# Side-chain swaps in a minibinder against Rab

The target is Ras-related protein Rab, from Bilateria.

Target sequence: MTEQKSEPVLKVLIVGDLGTGKTSIVKRYVENYFSEYYKATIGCDFALKVLKWTDDQVIRLQLWDISGHERLGSLTRIYYKDAVGCLLVFDMHKPTTFDGVLKWKNDLDNKVQLSDGTLLPCVLLANKCDLPKQDIVTDIEQMDDFCRVNGICKWFETSAKKNLNIETSIRYLIGQIMKNENQIENKPNRSDTLNIRYDEKLTKSKNKIGCCTPATR

Starting binder sequence: SSYLRKLPLFIPKGMTDEEIIQLAFDTAAKNELNLLGHHDEDGNMVFIFIDKDGNKQEFILEPDDQ

Predicted complex (target, then binder):
Amino acid sequence: MTEQKSEPVLKVLIVGDLGTGKTSIVKRYVENYFSEYYKATIGCDFALKVLKWTDDQVIRLQLWDISGHERLGSLTRIYYKDAVGCLLVFDMHKPTTFDGVLKWKNDLDNKVQLSDGTLLPCVLLANKCDLPKQDIVTDIEQMDDFCRVNGICKWFETSAKKNLNIETSIRYLIGQIMKNENQIENKPNRSDTLNIRYDEKLTKSKNKIGCCTPATR
Amino acid sequence: SSYLRKLPLFIPKGMTDEEIIQLAFDTAAKNELNLLGHHDEDGNMVFIFIDKDGNKQEFILEPDDQ
Repeated sequence: MTEQKSEPVLKVLIVGDLGTGKTSIVKRYVENYFSEYYKATIGCDFALKVLKWTDDQVIRLQLWDISGHERLGSLTRIYYKDAVGCLLVFDMHKPTTFDGVLKWKNDLDNKVQLSDGTLLPCVLLANKCDLPKQDIVTDIEQMDDFCRVNGICKWFETSAKKNLNIETSIRYLIGQIMKNENQIENKPNRSDTLNIRYDEKLTKSKNKIGCCTPATR
Repeated sequence: SSYLRKLPLFIPKGMTDEEIIQLAFDTAAKNELNLLGHHDEDGNMVFIFIDKDGNKQEFILEPDDQ
């Protein structure tokens, strides 16, 4: 039987204290974009990246930022639901955000588990801003020991501005997730979709969007 | 951010936020697009669909008025 495999959907949480650059990381990864002037908008709550995992496999990677959405409890539940991995983020030039890493890790460990009851694989991102940093969190041996003691798979230095280690760290986490194939849910596409009018390339498309109706061009 | 025109995206009454987000994910995946989602200053949900060439289209969810 040669029917095409379903595209796995991997839900990954991205968490960290406010101001650690989570939004910049997500925007760099998903749209290859960085701006130092983005403070006028609210951050990114969730994203989808359609990515080629192997020559024959595509993954639908969902990234969910739960750290900024404590407005409402029921909404918080949909953010955690079915998560299979986590990116923990701190800012290397703001040492107080490193103190938040264990807070977030412990919170996730108490709220979210894989279907077999084990903890989510987590990767730690030591995100760099272009300001001077405190070196307390750059010692490789100390960071390796921190990850080992706290059940974190690996750490990476990342930069959205320089596009450094963002794809690498995410692919590493996906590799850890894929080792547990029984935890991965393949979902078929829905039969209905939002009506977004597509003129070839989405370039400056002026759309009148009707829910659940065909484009009316 | 102000360079993207925010086009309205009308959702029928009765869809939960979870259903709307899932519908947006399915739409992006079916069309081989990347997606960003966020809430603006007024709390409206905004989707940005991004093609493989980096072209973007931004949509803001508006409630279906009756």

All structures and binding effects here come from computation, and none is an experimental measurement.

Candidate 1. The binder's L36, in its first strand, rests against the target's V30, E31 and C44. Swapping it for isoleucine, L36I, gives a large predicted loss, and the complex can no longer be modelled with confidence. Both side chains are hydrophobic and equal in size, so the site may be sensitive to shape: isoleucine branches closer to the backbone. The starting sequence remains the working design.

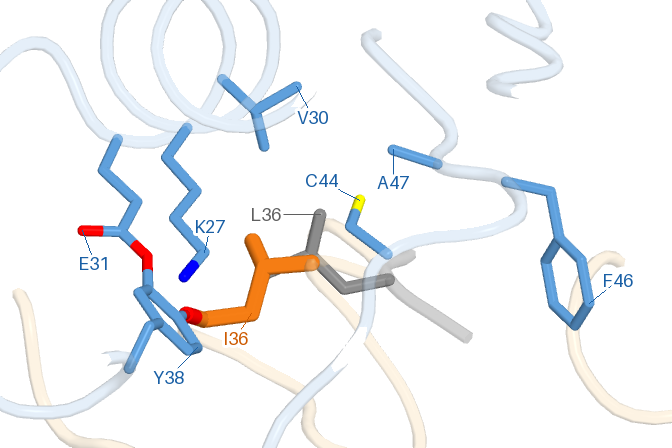
Binder swap L36I near target V30, E31 and C44, with the old side chain gray, the new one orange and target residues blue. Each close-up shows one of several predicted models, with close polar atoms joined by dashes; the text follows the consensus of the predictions, so the two can differ.

Candidate 2. L36N puts a polar amide in place of the same leucine. This is expected to reduce affinity, though less severely than L36I. The asparagine still meets target V30 and E31 and hydrogen-bonds to E31, but loses C44 as the binder shifts. The new bond apparently cannot make up for leucine's nonpolar fit.

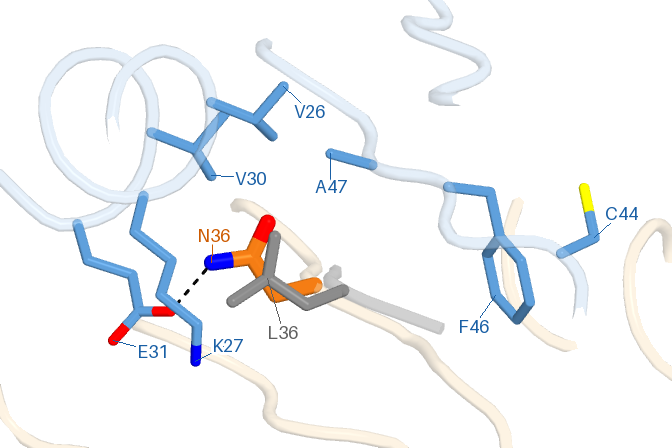
Binder swap L36N beside target V30, E31 and C44.

Candidate 3. The binder receives S1D, A24V, F25Y and N34D. S1 has no lasting contact and A24 only grazes target L194. F25, in the binder's helix, lies against target F46, L48, Q62 and W64, while N34, in the first strand, hydrogen-bonds to the backbone of target V30 and V50. The set is predicted to be very harmful and yields no reliable complex. Aspartate lacks asparagine's hydrogen-bond donor, and tyrosine brings a hydroxyl to a largely nonpolar patch, but neither can be blamed separately.

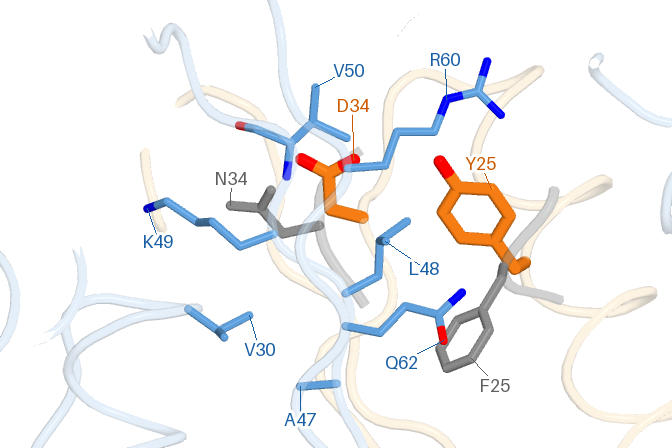
Binder swaps F25Y and N34D laid onto the earlier pose, near target V30, L48, V50 and Q62.

Candidate 4. Next come L9W, H39Y, D40F and F49M. The binder's L9 touches target L194 and I209, H39 hydrogen-bonds to target D45 through both backbone and side chain, D40 has no stable partner, and F49 meets target I196. The result is a large predicted loss, with the binder's placement left uncertain. The added aromatic bulk may be hard to accommodate, although no contacts are available to show it.

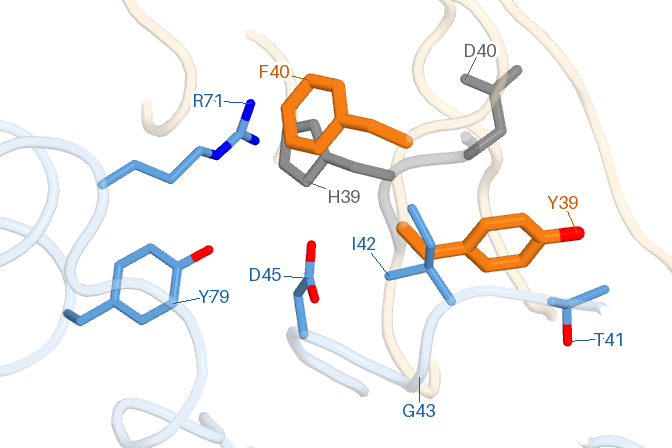
Binder swaps H39Y and D40F laid onto the earlier pose, near target I42, G43 and D45.

Candidate 5. This binder carries E19F, A28S, L36A and K56Q. E19 makes no regular contact, A28 brushes target L48, L36 sits on target V30, E31 and C44, and K56, in the third strand, forms a salt bridge with E31. Together the swaps are expected to reduce affinity sharply. The binder moves, its A36 only skims the target, and Q56 stays near E31 without a charge to pair with it. Losing both packing and a salt bridge around one target residue is a plausible cause.

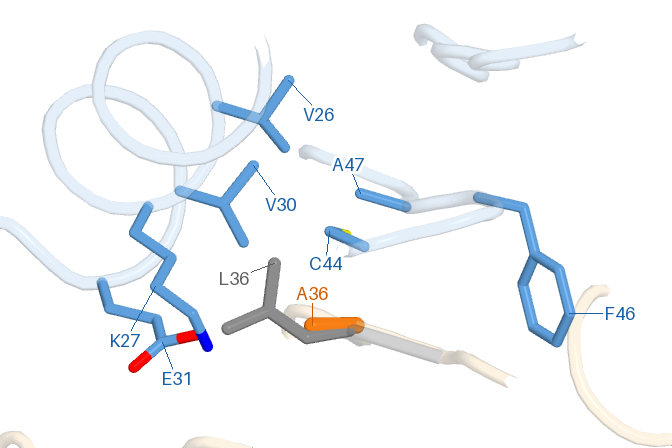
Binder swap L36A near target V30, E31, C44 and F46.

Candidate 6. N34W replaces the binder asparagine that bonds to the backbone of target V30 and V50 and leans on V30 and K49. This one swap is predicted to be very harmful, and no dependable binding mode emerges. The site probably needs a compact amide whose hydrogen bonds a bulky indole cannot reproduce.

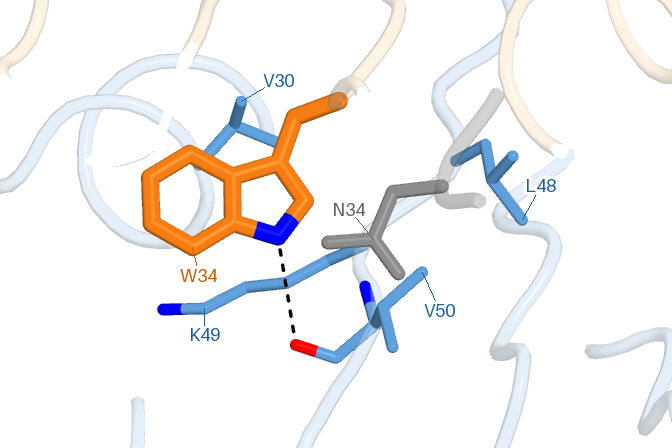
Binder swap N34W among target V30, K49 and V50.

Candidate 7. The swaps are L33R, N34L, Q57M and F59W. Besides the hydrogen-bonding N34, they affect binder L33, loosely near target L48, V50, I196 and Y198; Q57, against target S205; and F59, against target I196, N207 and I209. A large predicted loss follows, without a trustworthy structure. Leucine is close to asparagine in size but has no polar group, which fits a need for those bonds, though the other swaps may contribute.

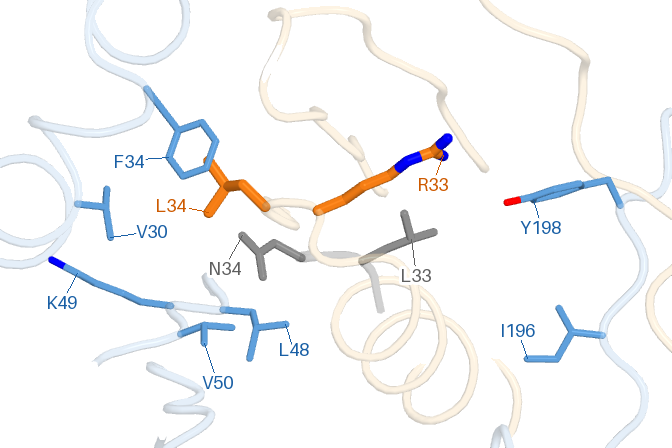
Binder swaps N34L and L33R near target V30, K49, V50 and Y198.

Candidate 8. Here the binder takes L9G, F25P, L35T and F59M. L9 and F59 both touch target I209, F25 covers the patch around target F46 and W64, and L35 pairs backbone to backbone with target L48. Affinity is expected to fall steeply, and the binder finds no convincing position. Proline is one suspect, since it removes the aromatic ring and tends to break helices.

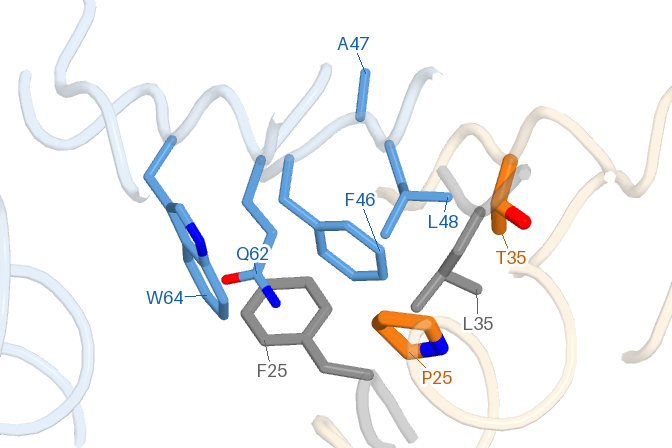
Binder swaps L35T and F25P near target F46, L48 and W64.

Candidate 9. L35Q changes only the binder residue whose backbone bonds to target L48. It brings a large predicted loss. That bond survives, although the binder shifts, so the contacts do not explain the result. Leucine may help hold the binder's strand and helix together in a way that polar glutamine cannot.

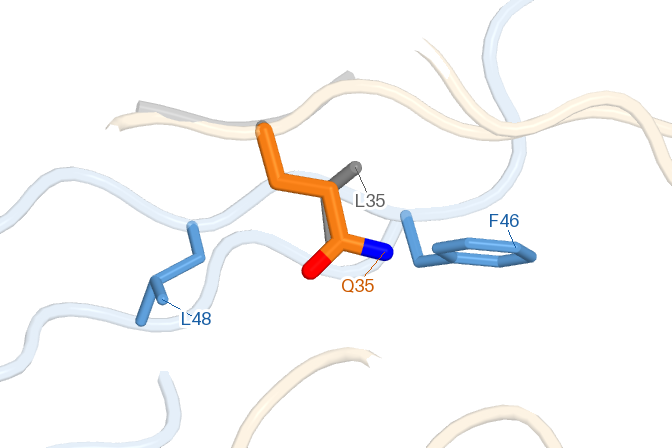
Binder swap L35Q beside target F46 and L48.

Candidate 10. F25M trades the binder's ring against target F46, L48, Q62 and W64 for a flexible nonpolar chain. The swap is predicted to be harmful. Methionine reaches the same residues, and binder K56 adds packing against target E31. A flat, rigid ring probably fits this aromatic patch better, even when the neighbors are unchanged.

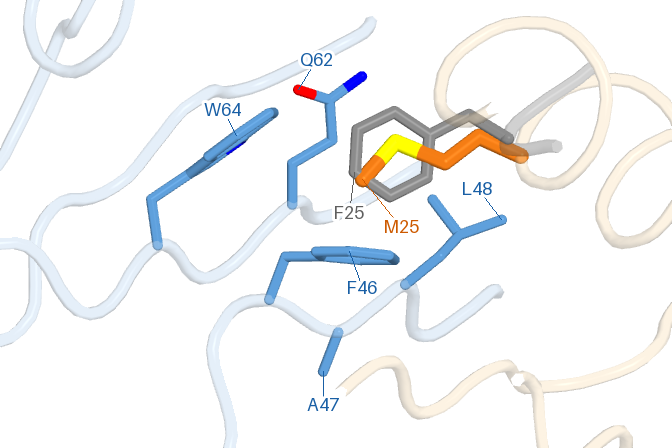
Binder swap F25M against target F46, L48, Q62 and W64.

Candidate 11. L7H, F10L, I21V and G37H are made together. The binder's L7 and F10 lightly touch target N207 and I209, respectively. I21, in the helix, sits on target F46 and W64, and G37 pairs with the backbone of target D45 and F46. The outcome is a predicted loss. H37 keeps the pairing and adds side-chain contact, but the binder shifts and its V21 exchanges target W64 for L75. Binder L36 also loses target C44, and binder F47 loses target F46. The histidine may be pushing the surfaces apart, though its effect is not isolated.

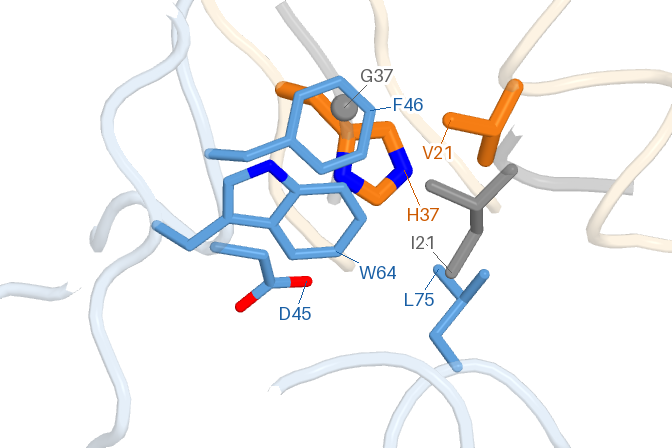
Binder swaps G37H and I21V near target D45, F46, W64 and L75.

Candidate 12. The binder is given F25V, L33V, N34A and H38I. F25 occupies the aromatic patch, N34 bonds to the target backbone, and L33 and H38 are only loosely engaged, the latter along target I42 to D45. This combination is predicted to be very harmful, with no credible complex. It shrinks two side chains that already proved sensitive to single swaps, which likely accounts for much of the loss.

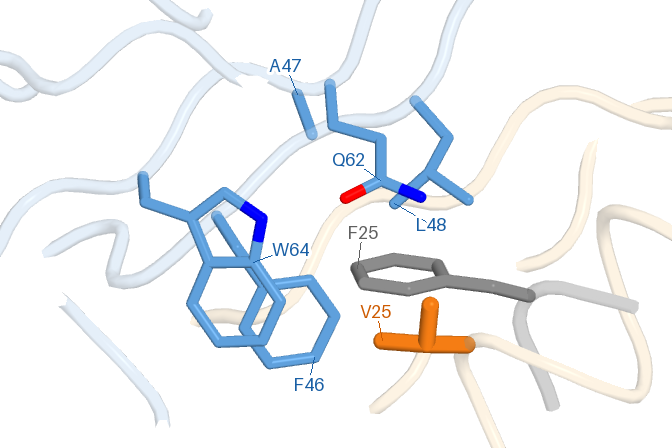
Binder swap F25V near target F46, L48, Q62 and W64.

Candidate 13. A29G removes the methyl group from a binder helix residue that presses on target R60. The swap is expected to enhance affinity, and this candidate becomes the working design. The binder resettles with G29 in light contact with target E7, L48, V50 and R60, while binder L9 and T27 give up their packing on target L194 and T193, respectively. Glycine usually weakens a helix, so the gain may come from relieved crowding, but the contacts offer no clear explanation.

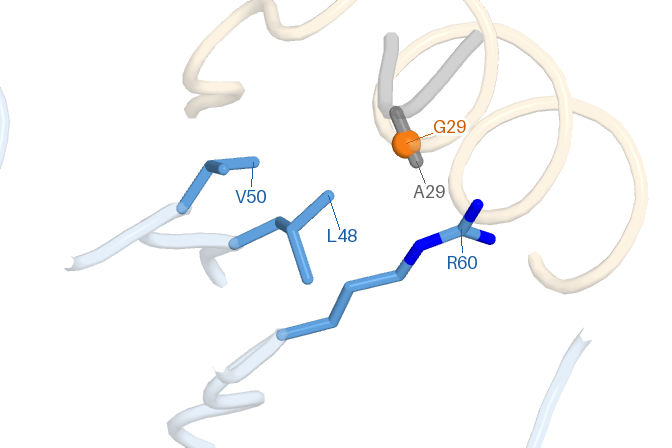
Binder swap A29G near target L48, V50 and R60.

Candidate 14. E18L, N34D, L36W and G37Y are added to the working design, which now contains G29. The binder's E18, in the helix, touches target I78 and forms a salt bridge with target K81. N34, L36 and G37 hold the first strand against target V30, E31 and C44 to F46. The predicted loss is large, and no placement can be trusted. Removing the salt bridge and altering N34 while crowding the strand with rings gives several possible causes.

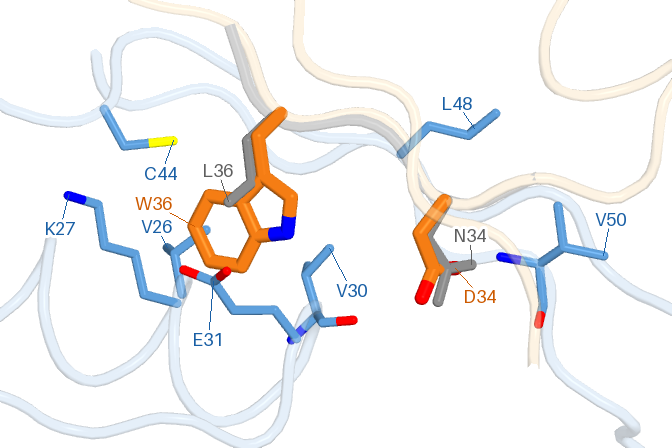
Binder swaps L36W and N34D laid onto the earlier pose, near target V30, E31, C44 and V50.

Candidate 15. E18S, F25Q, A28G and H39M alter the binder's contacts with target K81, the aromatic patch, L48 and D45, respectively. They are expected to reduce affinity greatly, and the modelled complex is unreliable. Serine cannot form the salt bridge and glutamine is a poor substitute for a nonpolar ring, but their shares of the loss are unknown.

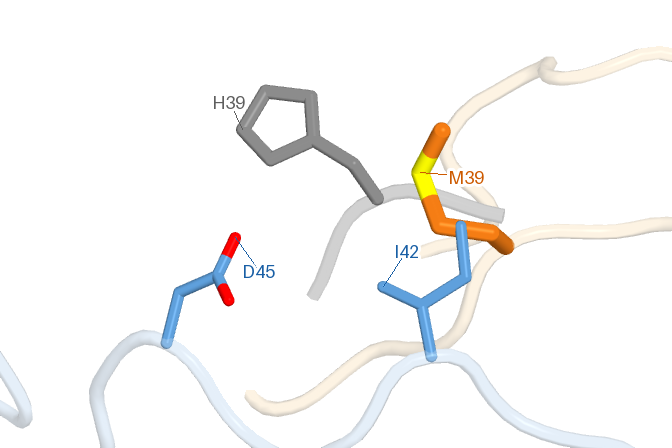
Binder swap H39M laid onto the earlier pose, beside target I42 and D45.

Candidate 16. E18K, I21V, F25H and K30M all lie in the binder's helix. E18 pairs with target K81, I21 and F25 share target F46 and W64, and K30 grazes target R60. The set is predicted to be very harmful. In the shifted complex, K18 still touches target I78 but has no salt bridge, V21 keeps its partners, and H25 loses target L48. Binder G29 gains a backbone hydrogen bond to R60. A positive charge near K81 and a smaller, more polar ring probably outweigh it.

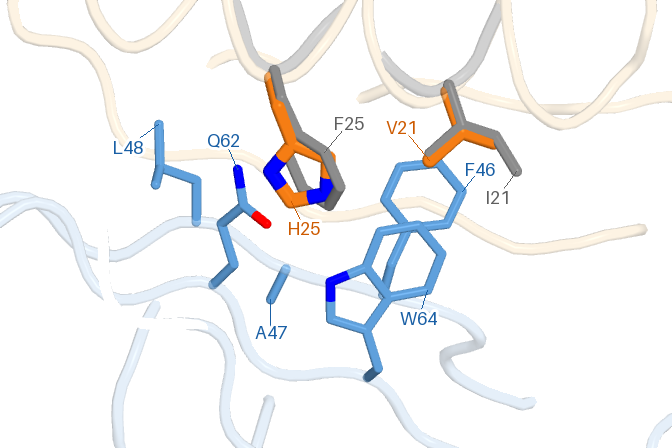
Binder swaps F25H and I21V near target F46, L48 and W64, with the old binder laid onto the new pose.

Candidate 17. The binder receives E18S, K30R, L36K and I50Q. E18 pairs with target K81, K30 lies near target R60, and both L36 and the second strand's I50 rest on target E31. This is a large predicted loss, with no well-defined complex. Lysine might seem a good partner for E31, but it gives up leucine's fit, and the accompanying swaps could also be responsible.

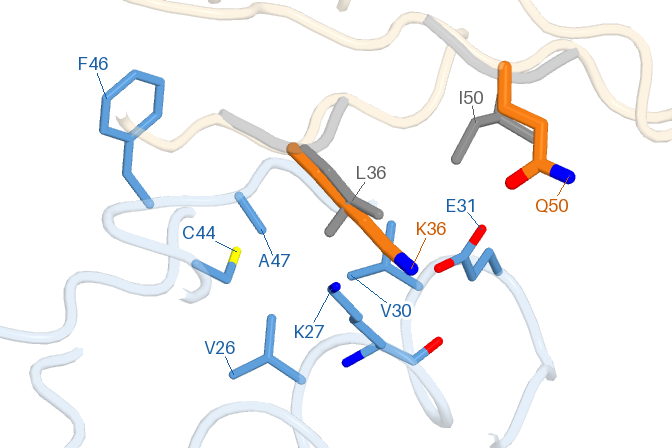
Binder swaps L36K and I50Q laid onto the earlier pose, near target V30, E31 and C44.

Candidate 18. The swaps are K30D, E32G, H38R and H39K. The binder's K30 sits near the like-charged target R60, and its loop residue E32 near the like-charged target E7. H38 skims target I42 to D45, and H39 hydrogen-bonds to D45. The combination is predicted to be helpful and becomes the working design. As the binder shifts, D30 forms a salt bridge with R60, and G32 removes the charge near E7. R38 settles against target I42, G43 and D45, while K39 keeps only the backbone bond to D45. Better charge matching is the likely reason, although no single swap can be credited.

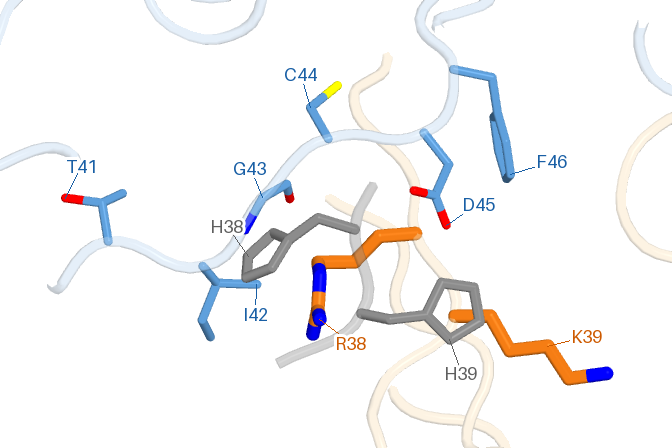
Binder swaps H38R and H39K near target I42, G43 and D45.

Candidate 18 is the best design overall, carrying A29G, K30D, E32G, H38R and H39K. Its interface is modelled with confidence, and it is expected to bind better than the starting sequence.

Final binder sequence: SSYLRKLPLFIPKGMTDEEIIQLAFDTAGDNGLNLLGRKDEDGNMVFIFIDKDGNKQEFILEPDDQ

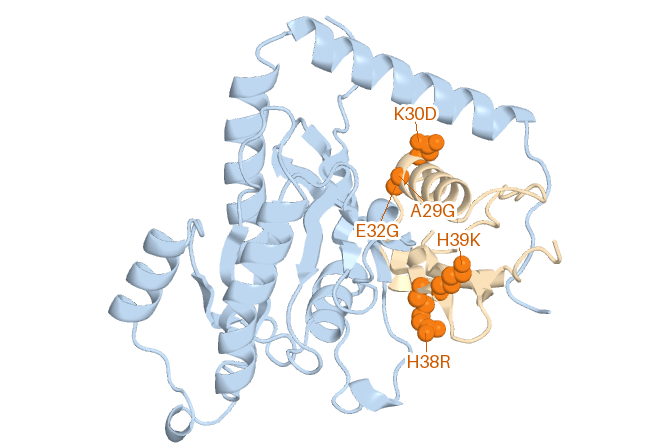
The final complex, with the target pale blue, the binder pale orange and the side chains that differ from the start shown as orange spheres.

The predictions favor a binder that pairs a strand with the target's D45, F46 and L48 and lays a helix over F46 and W64. In the binder's strand, they favor a small amide at position 34 for the backbone of target V30 and V50, and leucine at 35 and 36, where even isoleucine at 36 is a predicted loss. In the helix, phenylalanine suits position 25 and glycine suits position 29, beside target R60. Binder I21 and G37 are worth keeping, though neither was changed alone. The starting contacts with target R190 to I209 are no longer prominent in the final model.

Around this core, the predictions favor complementary charges, on evidence from grouped swaps: acidic binder residues at 18 and 30 for target K81 and R60, lysine at 56 for target E31, and basic residues at 38 and 39 near target D45. They argue against like charges facing target R60 or E7, bulk at binder position 34, polar replacements for L35 or L36, and giving up the phenyl ring at 25.